Variants of a minibinder against a PadR family regulator

The target was a PadR family transcriptional regulator from Mycobacteriaceae.

Target sequence: MARFFRHGELPLVLLAILAQRPMHGYELMSELSRLFSAGGYRPSPGTVYPAVDALAAEGLLTGQSQEGRTVYRASEEGEQALSRRIDVLAGVELRTGVRFGGGDALEKILARFSARITPLAGRVDPTAVEEILDRAATEITSLDHTKNPGKEPNNGR

Starting binder sequence: SKELDDLIKGLEQIAQLGKDNGFKKFEDALKEAVKRLKENADNPEVSYKIMFLARFVLIRAAREVSKKKGLN

The predicted pose of the binder on its target:
Amino acid sequence: MARFFRHGELPLVLLAILAQRPMHGYELMSELSRLFSAGGYRPSPGTVYPAVDALAAEGLLTGQSQEGRTVYRASEEGEQALSRRIDVLAGVELRTGVRFGGGDALEKILARFSARITPLAGRVDPTAVEEILDRAATEITSLDHTKNPGKEPNNGR
Amino acid sequence: SKELDDLIKGLEQIAQLGKDNGFKKFEDALKEAVKRLKENADNPEVSYKIMFLARFVLIRAAREVSKKKGLN
């Protein structure tokens, strides 16, 4: 069959997985297999490891030696790159049925926000928290996924 | 659809949480996302992308707030 991942998708998928938690190479290969094997994907070290190395060379992943193995994680730059290309990840989810982030229900997200933002008075730098939430607000409102009919922007990434 | 309605309800609850805690820009952004979801209710490809992106951004924001609180 043709390629399972379209051009440019695999690096973003790797970033999305590693943004959730750090992993070494065996774990990453296992996670790819777990997520995508029902759709017929068989991860190959000859494809995955060079993509990991390229992401690390671009500064989008960091690697840290731990007991003779490299543990990878998404860098801040990697998480920002994900945010700028989130439409590609949404396309992968729609096409494959895979859910990045473990399929957390919105109820869990609500509970997490309640626990994090309710006790802000006096305990946490309220300016720093407001900056985080303002940035999130900007990202949510500036999404380019809502298209005007007949006026397609040429911003495909 | 029921799934889209449940998402809208959840985002409205998160917007209310922002309002109750004085984060006006955050409240307004979530209300705008709800508006866009309602405007695209008959286009699942568009509504799903809005839903995915809002979820992704909210999870990341919650993680960042946790780091500022020193919850580790």
């Amino acid at each position: 069959m043709a390629r399972f991942f379209r051009h440019g998708e695999l690096p973003l998928v790797l970033l999305a997985i590693l943004a959730q938690r750090p992993m070494h190479g065996y774990e990453l290969m296992s996670e790819l297999s777990r997520l995508f094997s029902a759709g017929g994907y068989r991860p190959s070290p000859g494809t995955v490891y060079p993509a990991v190395d390229a992401l690390a060379a671009e500064g989008l992943l960091t690697g840290q030696s731990q007991e003779g193995r490299t543990v990878y994680r998404a860098s801040e730059e990697g998480e920002q790159a994900l945010s700028r290309r989130i439409d590609v990840l949404a396309g992968v989810e729609l096409r494959t049925g895979v859910r990045f982030g473990g399929g957390d229900a919105l109820e869990k997200i609500l509970a997490r926000f309640s626990a994090r933002i309710t006790p802000l008075a006096g305990r946490v730098d309220p300016t720093a928290v407001e900056e985080i939430l303002d940035r999130a607000a900007t990202e949510i409102t500036s999404l380019d996924h809502t298209k005007n009919p007949g006026k397609e922007p040429n911003n495909g990434r | 659809s029921k799934e889209l309605d449940d998402l809208i309800k959840g985002l409205e609850q998160i917007a209310q949480l922002g309002k109750d805690n004085g984060f006006k820009k955050f409240e307004d952004a979530l209300k705008e996302a709800v508006k866009r979801l309602k405007e695209n209710a008959d286009n699942p490809e568009v509504s799903y992308k809005i839903m995915f992106l809002a979820r992704f951004v909210l999870i990341r924001a919650a993680r960042e707030v946790s780091k500022k609180k020193g919850l580790n």

All structures and outcomes described here were predicted by computer, and none was measured in the lab.

1. The double mutation p.Glu45Phe + p.Lys69Gly, in binder helix 3, was predicted to bind worse than the starting design, which served as the baseline. Binder Glu45 had no consistent partner, whereas Lys69 lay against target Arg116 and Val124. The variant could not be placed reliably on the target. Glycine offers no side chain and tends to loosen helices, a plausible cost, but the two mutations were not separated.

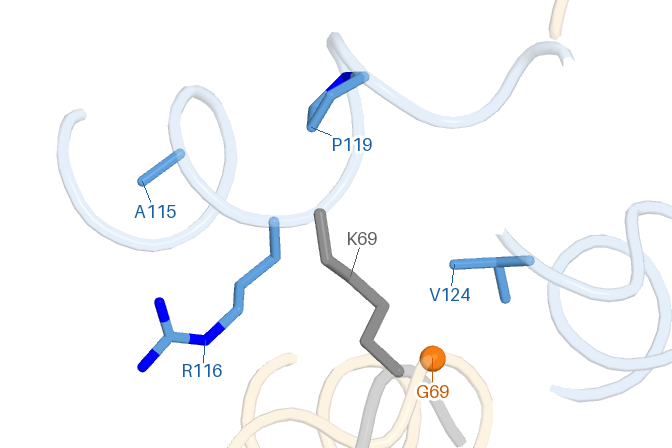
Binder p.Lys69Gly overlaid on the baseline pose, with the old side chain gray, the new residue orange, and target Ala115, Arg116, Pro119 and Val124 blue. In every panel, a dashed line is a polar contact in that particular model; the discussion ignores those that don't recur across predictions.

2. The helix 3 mutation p.Ala61Leu was strongly disfavored by the calculation. Binder Ala61 had only grazed target Phe113, Ile132, Leu133 and Ala136, and with leucine no dependable binding arrangement emerged. Light contact with hydrophobic neighbors can look like a cavity waiting to be filled, but there was probably room for little more than a methyl group.

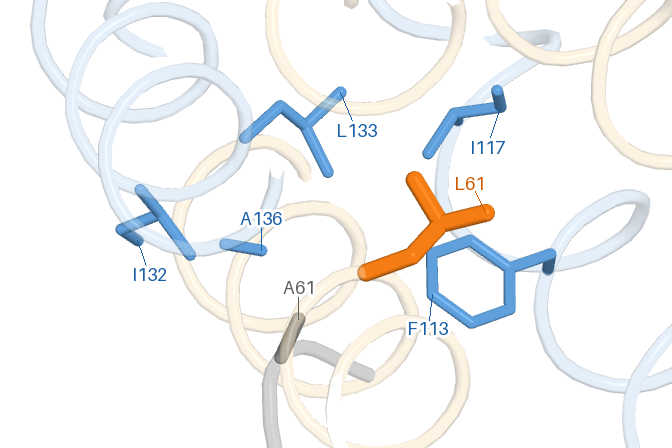
Binder p.Ala61Leu overlaid on the baseline pose, among target Phe113, Ile132, Leu133 and Ala136.

3. With p.Phe52Glu, also in helix 3, the design was far inferior by the score. The binder's ring had rested on target Ile86, Leu89, Ala90 and Glu93, while the variant's placement was uncertain. A carboxylate likely suited this patch poorly, since it would shed water against nonpolar side chains and face another negative charge.

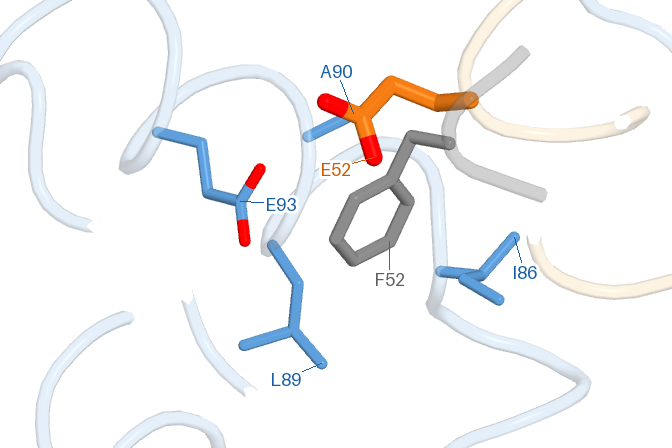
Binder p.Phe52Glu overlaid on the baseline pose, beside target Ile86, Leu89, Ala90 and Glu93.

4. Further along helix 3, p.Ala62Tyr was predicted to bind worse. Binder Ala62 had sat directly against target Arg112 and Phe113. The variant gave no trustworthy complex to inspect, but a large ring in place of a methyl group may have held the helices apart.

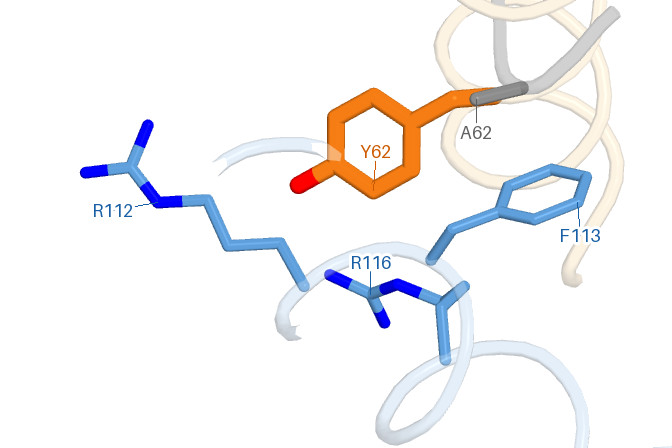
Binder p.Ala62Tyr with target Arg112, Phe113 and Arg116.

5. The mutation p.Leu53His, in helix 3, was favored by the calculation and became part of the baseline. Leucine had contacted target Ile86 and Leu143. Histidine kept both, reached target Ile140 and His145, and formed hydrogen bonds to His145 and the backbone of Glu139. A compact ring that can both pack and hydrogen-bond seemed to suit this partly polar site.

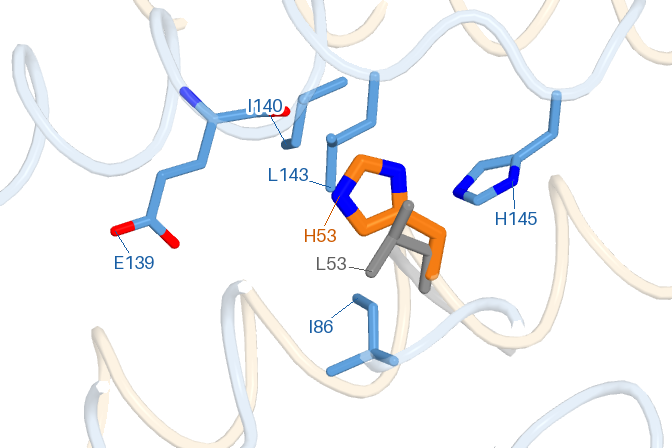
Binder p.Leu53His with target Ile86, Glu139, Ile140, Leu143 and His145.

6. In helix 2, p.Arg36Trp was predicted to bind much worse and was dropped. Arginine had touched target Thr146 in the baseline, whereas tryptophan met target Leu143, as did binder Ile50. Binder His53 lost its hold on target His145, and binder Asn21 left target Ile117. The rigid indole may have disturbed the neighboring target loop, though these shifts did not clearly account for so large a decline.

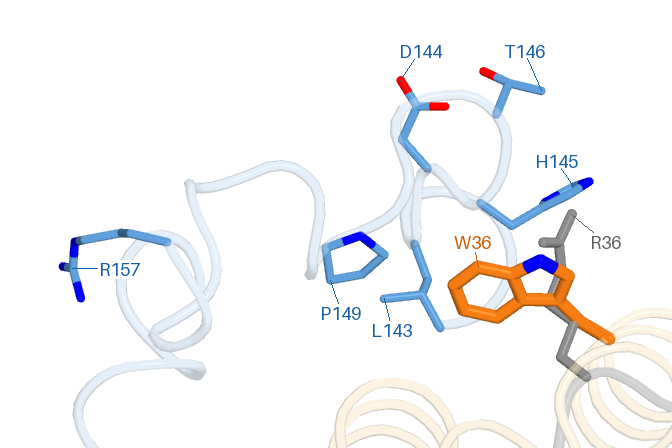
Binder p.Arg36Trp near target Leu143, Asp144, His145 and Thr146.

7. The variant carrying p.Tyr48Gln, early in helix 3, was superior by the score and took over as the baseline. Tyrosine had contacted target Ala90, Glu93, Leu94 and Arg99, hydrogen-bonding to Glu93 and Arg99. Glutamine preserved these interactions except those with Arg99, which now met binder Glu3, so a slimmer polar side chain apparently sufficed. The hydrogen bond from binder His53 to target His145 disappeared, suggesting that it was dispensable.

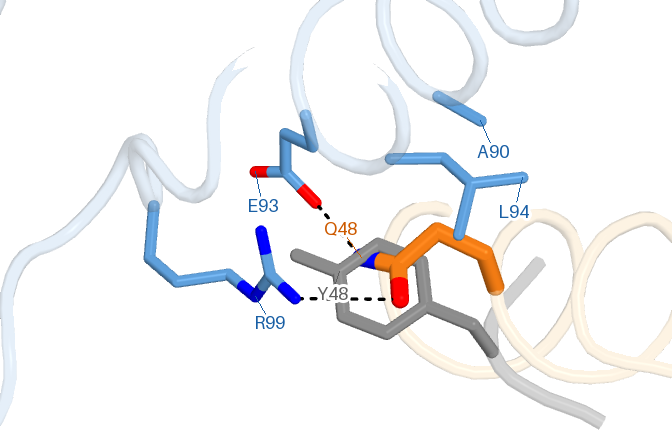
Binder p.Tyr48Gln with target Ala90, Glu93, Leu94 and Arg99.

8. One helical turn away, p.Phe52Val was predicted to bind better and was carried forward. Phenylalanine had lain against target Ile86, Leu89, Glu93 and Phe100, and valine exchanged Phe100 for Ala90. Binder Phe56 gained target Ala16 and binder Arg36 bonded to the backbone of target Thr141, although binder His53 and Leu58 left target Ile140. A smaller, still nonpolar residue may have let the helix settle more comfortably, without the charge that glutamate had brought.

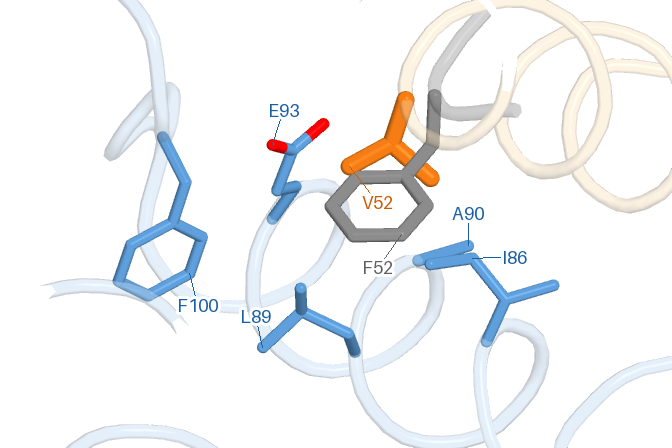
Binder p.Phe52Val with target Ile86, Leu89, Ala90, Glu93 and Phe100.

9. The pair p.Leu7Phe + p.Lys69Leu, in helices 1 and 3, was favored by the calculation and entered the baseline. Binder Phe7 retained leucine's partner, target Leu106, which binder Leu11 and Ile14 now also reached. Lysine had only brushed target Arg123 in the preceding baseline, while Leu69 nestled against target Arg116, Leu120 and Val124. Binder Leu71 lost target Arg123 and Val124. Better hydrophobic packing at either site could explain the gain, and neither mutation could be credited alone.

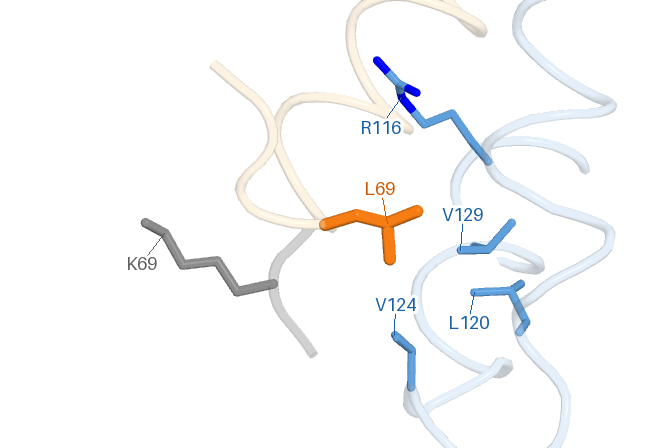
Binder p.Lys69Leu with target Arg116, Leu120, Val124 and Val129.

10. Shortening a helix 3 side chain with p.Glu64Asp left the design about level by the score, and the baseline stood. Both acids touched target Ile132, while binder Val65 lost target Phe113. The extra reach of glutamate appeared to contribute little.

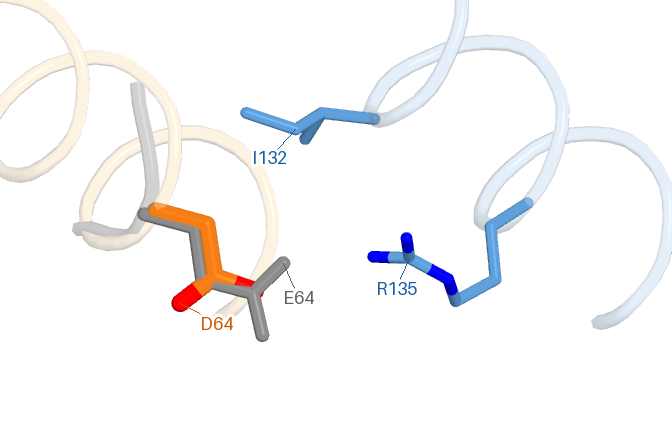
Binder p.Glu64Asp beside target Ile132 and Arg135.

11. The calculation neither favored nor disfavored p.Val52Ala, so valine stayed. In the baseline it touched target Ile86, Ala90 and Glu93, of which alanine kept only Ile86. Nearby, binder Phe56 traded target Ala16 and Leu89 for Glu79. Taken with the phenylalanine and glutamate results, this suggested that being small and nonpolar mattered more here than covering the whole patch.

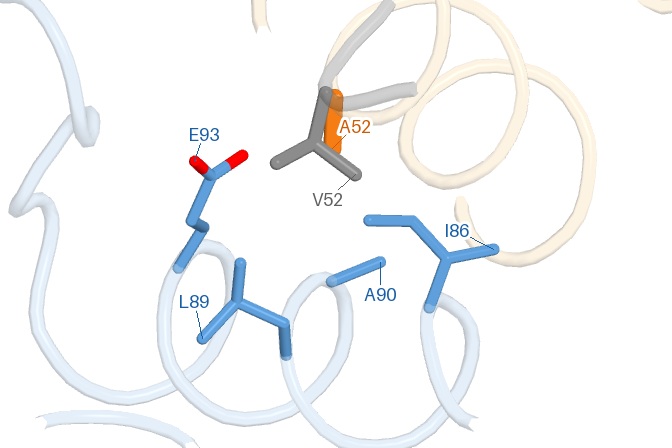
Binder p.Val52Ala with target Ile86, Leu89, Ala90 and Glu93.

12. With p.Arg63Lys + p.Glu64Leu in helix 3, the design was predicted to bind about equally well and was not adopted. Binder Arg63 had formed a salt bridge with target Glu79 and a hydrogen bond to the backbone of target Ala19. Lysine gave up the bridge but bonded to the backbones of target Ala19 and Gln20, and binder Leu64 still met target Ile132. Both positions seemed tolerant, although opposing effects could have canceled.

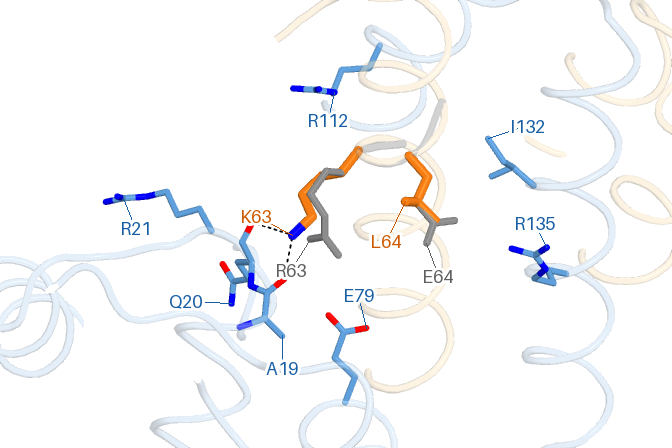
Binder p.Arg63Lys + p.Glu64Leu with target Ala19, Gln20, Glu79, Ile132 and Arg135.

13. Combining p.Asn21Tyr + p.Phe56Trp, in helices 1 and 3, gave a design inferior by the score. Binder position 21 contacted target Ile117 either way. Binder Phe56 had fitted among target Ala16, Ala19, Leu82, Leu89 and Phe100, but tryptophan retained only Ala19 and Leu82. Binder Arg63 also lost its bond to the target backbone. The larger ring probably fitted this hydrophobic pocket poorly, though the tyrosine may have contributed too.

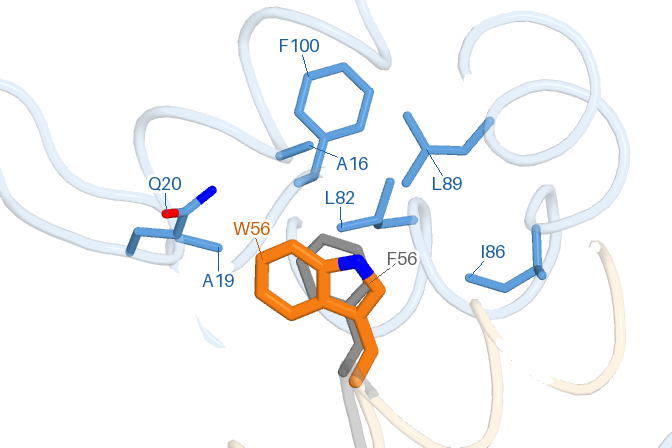
Binder p.Phe56Trp among target Ala16, Ala19, Leu82, Leu89 and Phe100.

14. The mutations p.Glu3Tyr + p.Phe56Met, again in helices 1 and 3, were disfavored by the calculation. Tyrosine stayed against target Arg99 but could not replace glutamate's salt bridge to it. Methionine kept target Ala16 and Leu82 while missing Ala19, Leu89 and Phe100. The cost could have come from the lost charge pair, from exchanging a broad ring for a flexible chain, or from both.

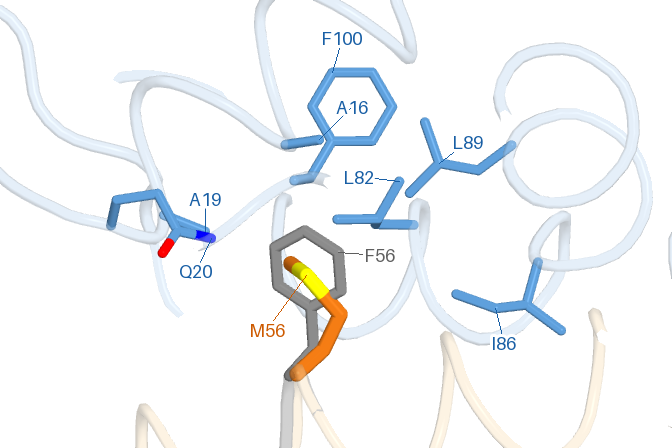
Binder p.Phe56Met among target Ala16, Ala19, Leu82, Leu89 and Phe100.

15. The helix 3 pair p.Leu58Ala + p.Glu64Met was predicted to bind worse. Binder Leu58 had spanned target Ile109 and Ile140, whereas alanine contacted target Ala105, Leu106 and Ile109. Binder Met64 remained on target Ile132, but binder helix 1 lost contacts with target Leu110, Phe113 and Ser114. Given the earlier tolerance at position 64, the loss of leucine's bulk between two target helices was the likelier cause, although it was not isolated.

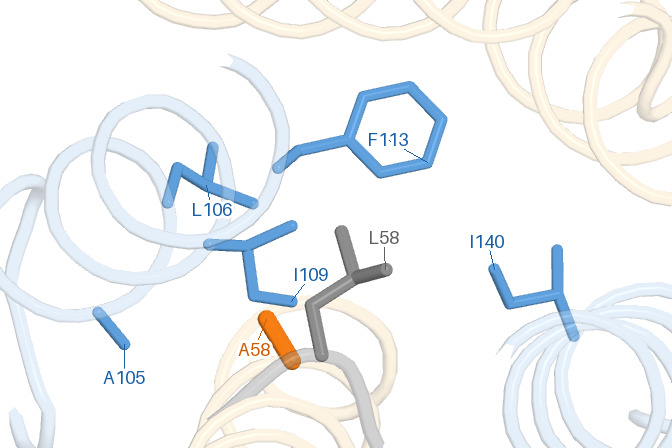
Binder p.Leu58Ala with target Ala105, Leu106, Ile109, Phe113 and Ile140.

16. On its own, p.Leu58Tyr was inferior to the baseline by the score. Tyrosine touched target Leu106 in place of Ile109 and Ile140. Binder Phe7 and Leu11 both lost target Leu106, and binder Gln13 left target Leu110. The long, polar-tipped ring apparently could not occupy leucine's space and disrupted helix 1 packing instead.

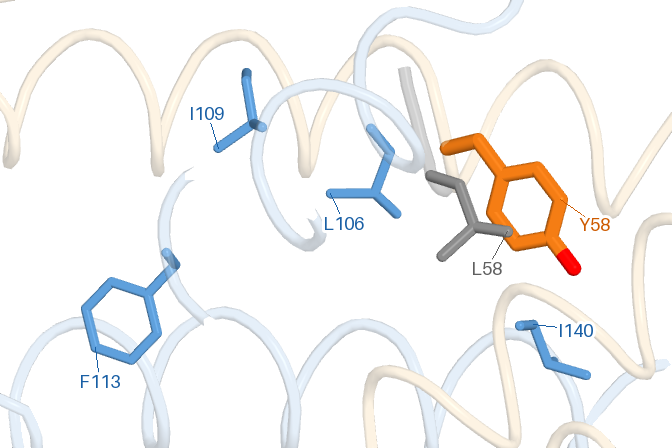
Binder p.Leu58Tyr with target Leu106, Ile109, Phe113 and Ile140.

17. The helix 3 mutation p.His53Lys was disfavored by the calculation, and histidine remained. Lysine preserved contact with target Ile86 and Glu139 but lost Leu143, and it formed no salt bridge despite the adjacent acid. Packing of binder Arg36 against target Thr141, and of binder Lys49 against target Ile86, also vanished. Since histidine outranked both leucine and lysine, its flat, polar shape may have mattered more than hydrophobicity or charge alone.

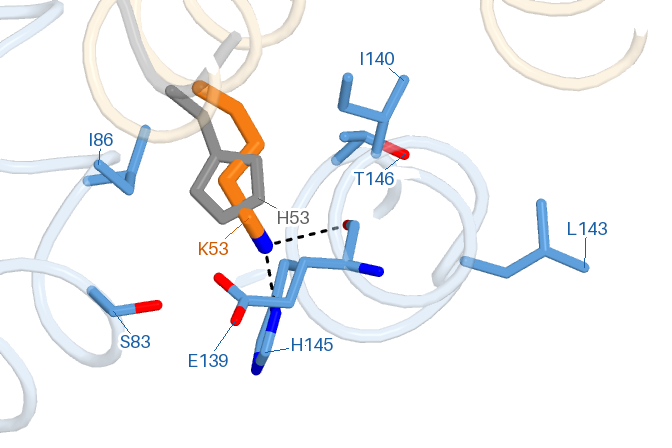
Binder p.His53Lys with target Ile86, Glu139, Ile140, Leu143 and His145.

18. In helix 1, p.Ile14Arg was predicted to bind about as well as the baseline, which was retained. Isoleucine had lain among target Leu106, Ile109, Leu110 and Phe113, while arginine formed a salt bridge with target Asp104 instead. Binder Phe7 and Leu11 left target Leu106, as binder Leu17 gained target Glu107 and Ala111 and binder Asn21 bonded to the backbone of target Leu110. Helix 1 seemed to have found an alternative arrangement of similar merit.

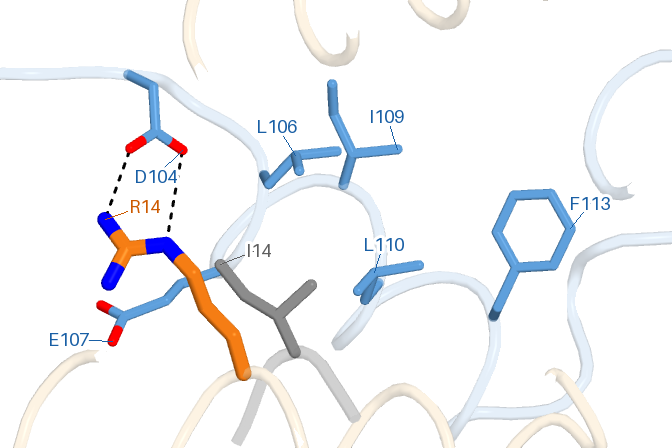
Binder p.Ile14Arg with target Asp104, Leu106, Ile109, Leu110 and Phe113.

The best design overall was the baseline from trial 9, carrying p.Leu7Phe + p.Tyr48Gln + p.Phe52Val + p.Leu53His + p.Lys69Leu. It was predicted to bind far better than the starting design, and its interface was modelled with confidence.

Final binder sequence: SKELDDFIKGLEQIAQLGKDNGFKKFEDALKEAVKRLKENADNPEVSQKIMVHARFVLIRAAREVSKKLGLN

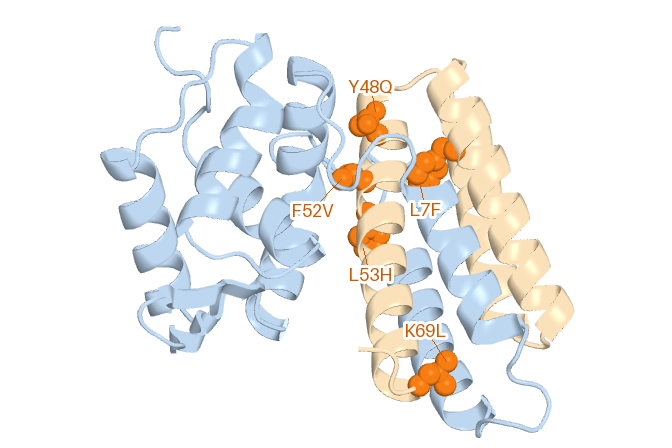
The whole final complex, with the target pale blue, the binder pale orange, and side chains that differ from the start as orange spheres.

For this target, the predictions favored an interface carried mainly by binder helix 3, with side chains closely matched to the available space. Alanine was preferred to the bulkier residues tried at binder positions 61 and 62, beside target Phe113. Position 52 did best with valine or alanine near target Ile86, position 53 with histidine near target Glu139 and Leu143, and position 48 with glutamine bonded to target Glu93. Binder Leu58 suited the space between target Ile109 and Ile140. Binder Phe56 in the pocket around target Leu82, and binder Leu69 beside target Leu120 and Val124, were also favored, though only on evidence from paired mutations.

Binder helix 1 added a hydrophobic face, with Phe7, Leu11, Ile14 and Leu17 running along the target helix from Leu106 to Ile117, although position 14 also accepted arginine. Binder position 64, and possibly 63, allowed some variation. The predictions argued most strongly against an acid at binder position 52, extra bulk at 61 and tryptophan in place of Arg36, and also against tyrosine at 58 or 62 and lysine at 53.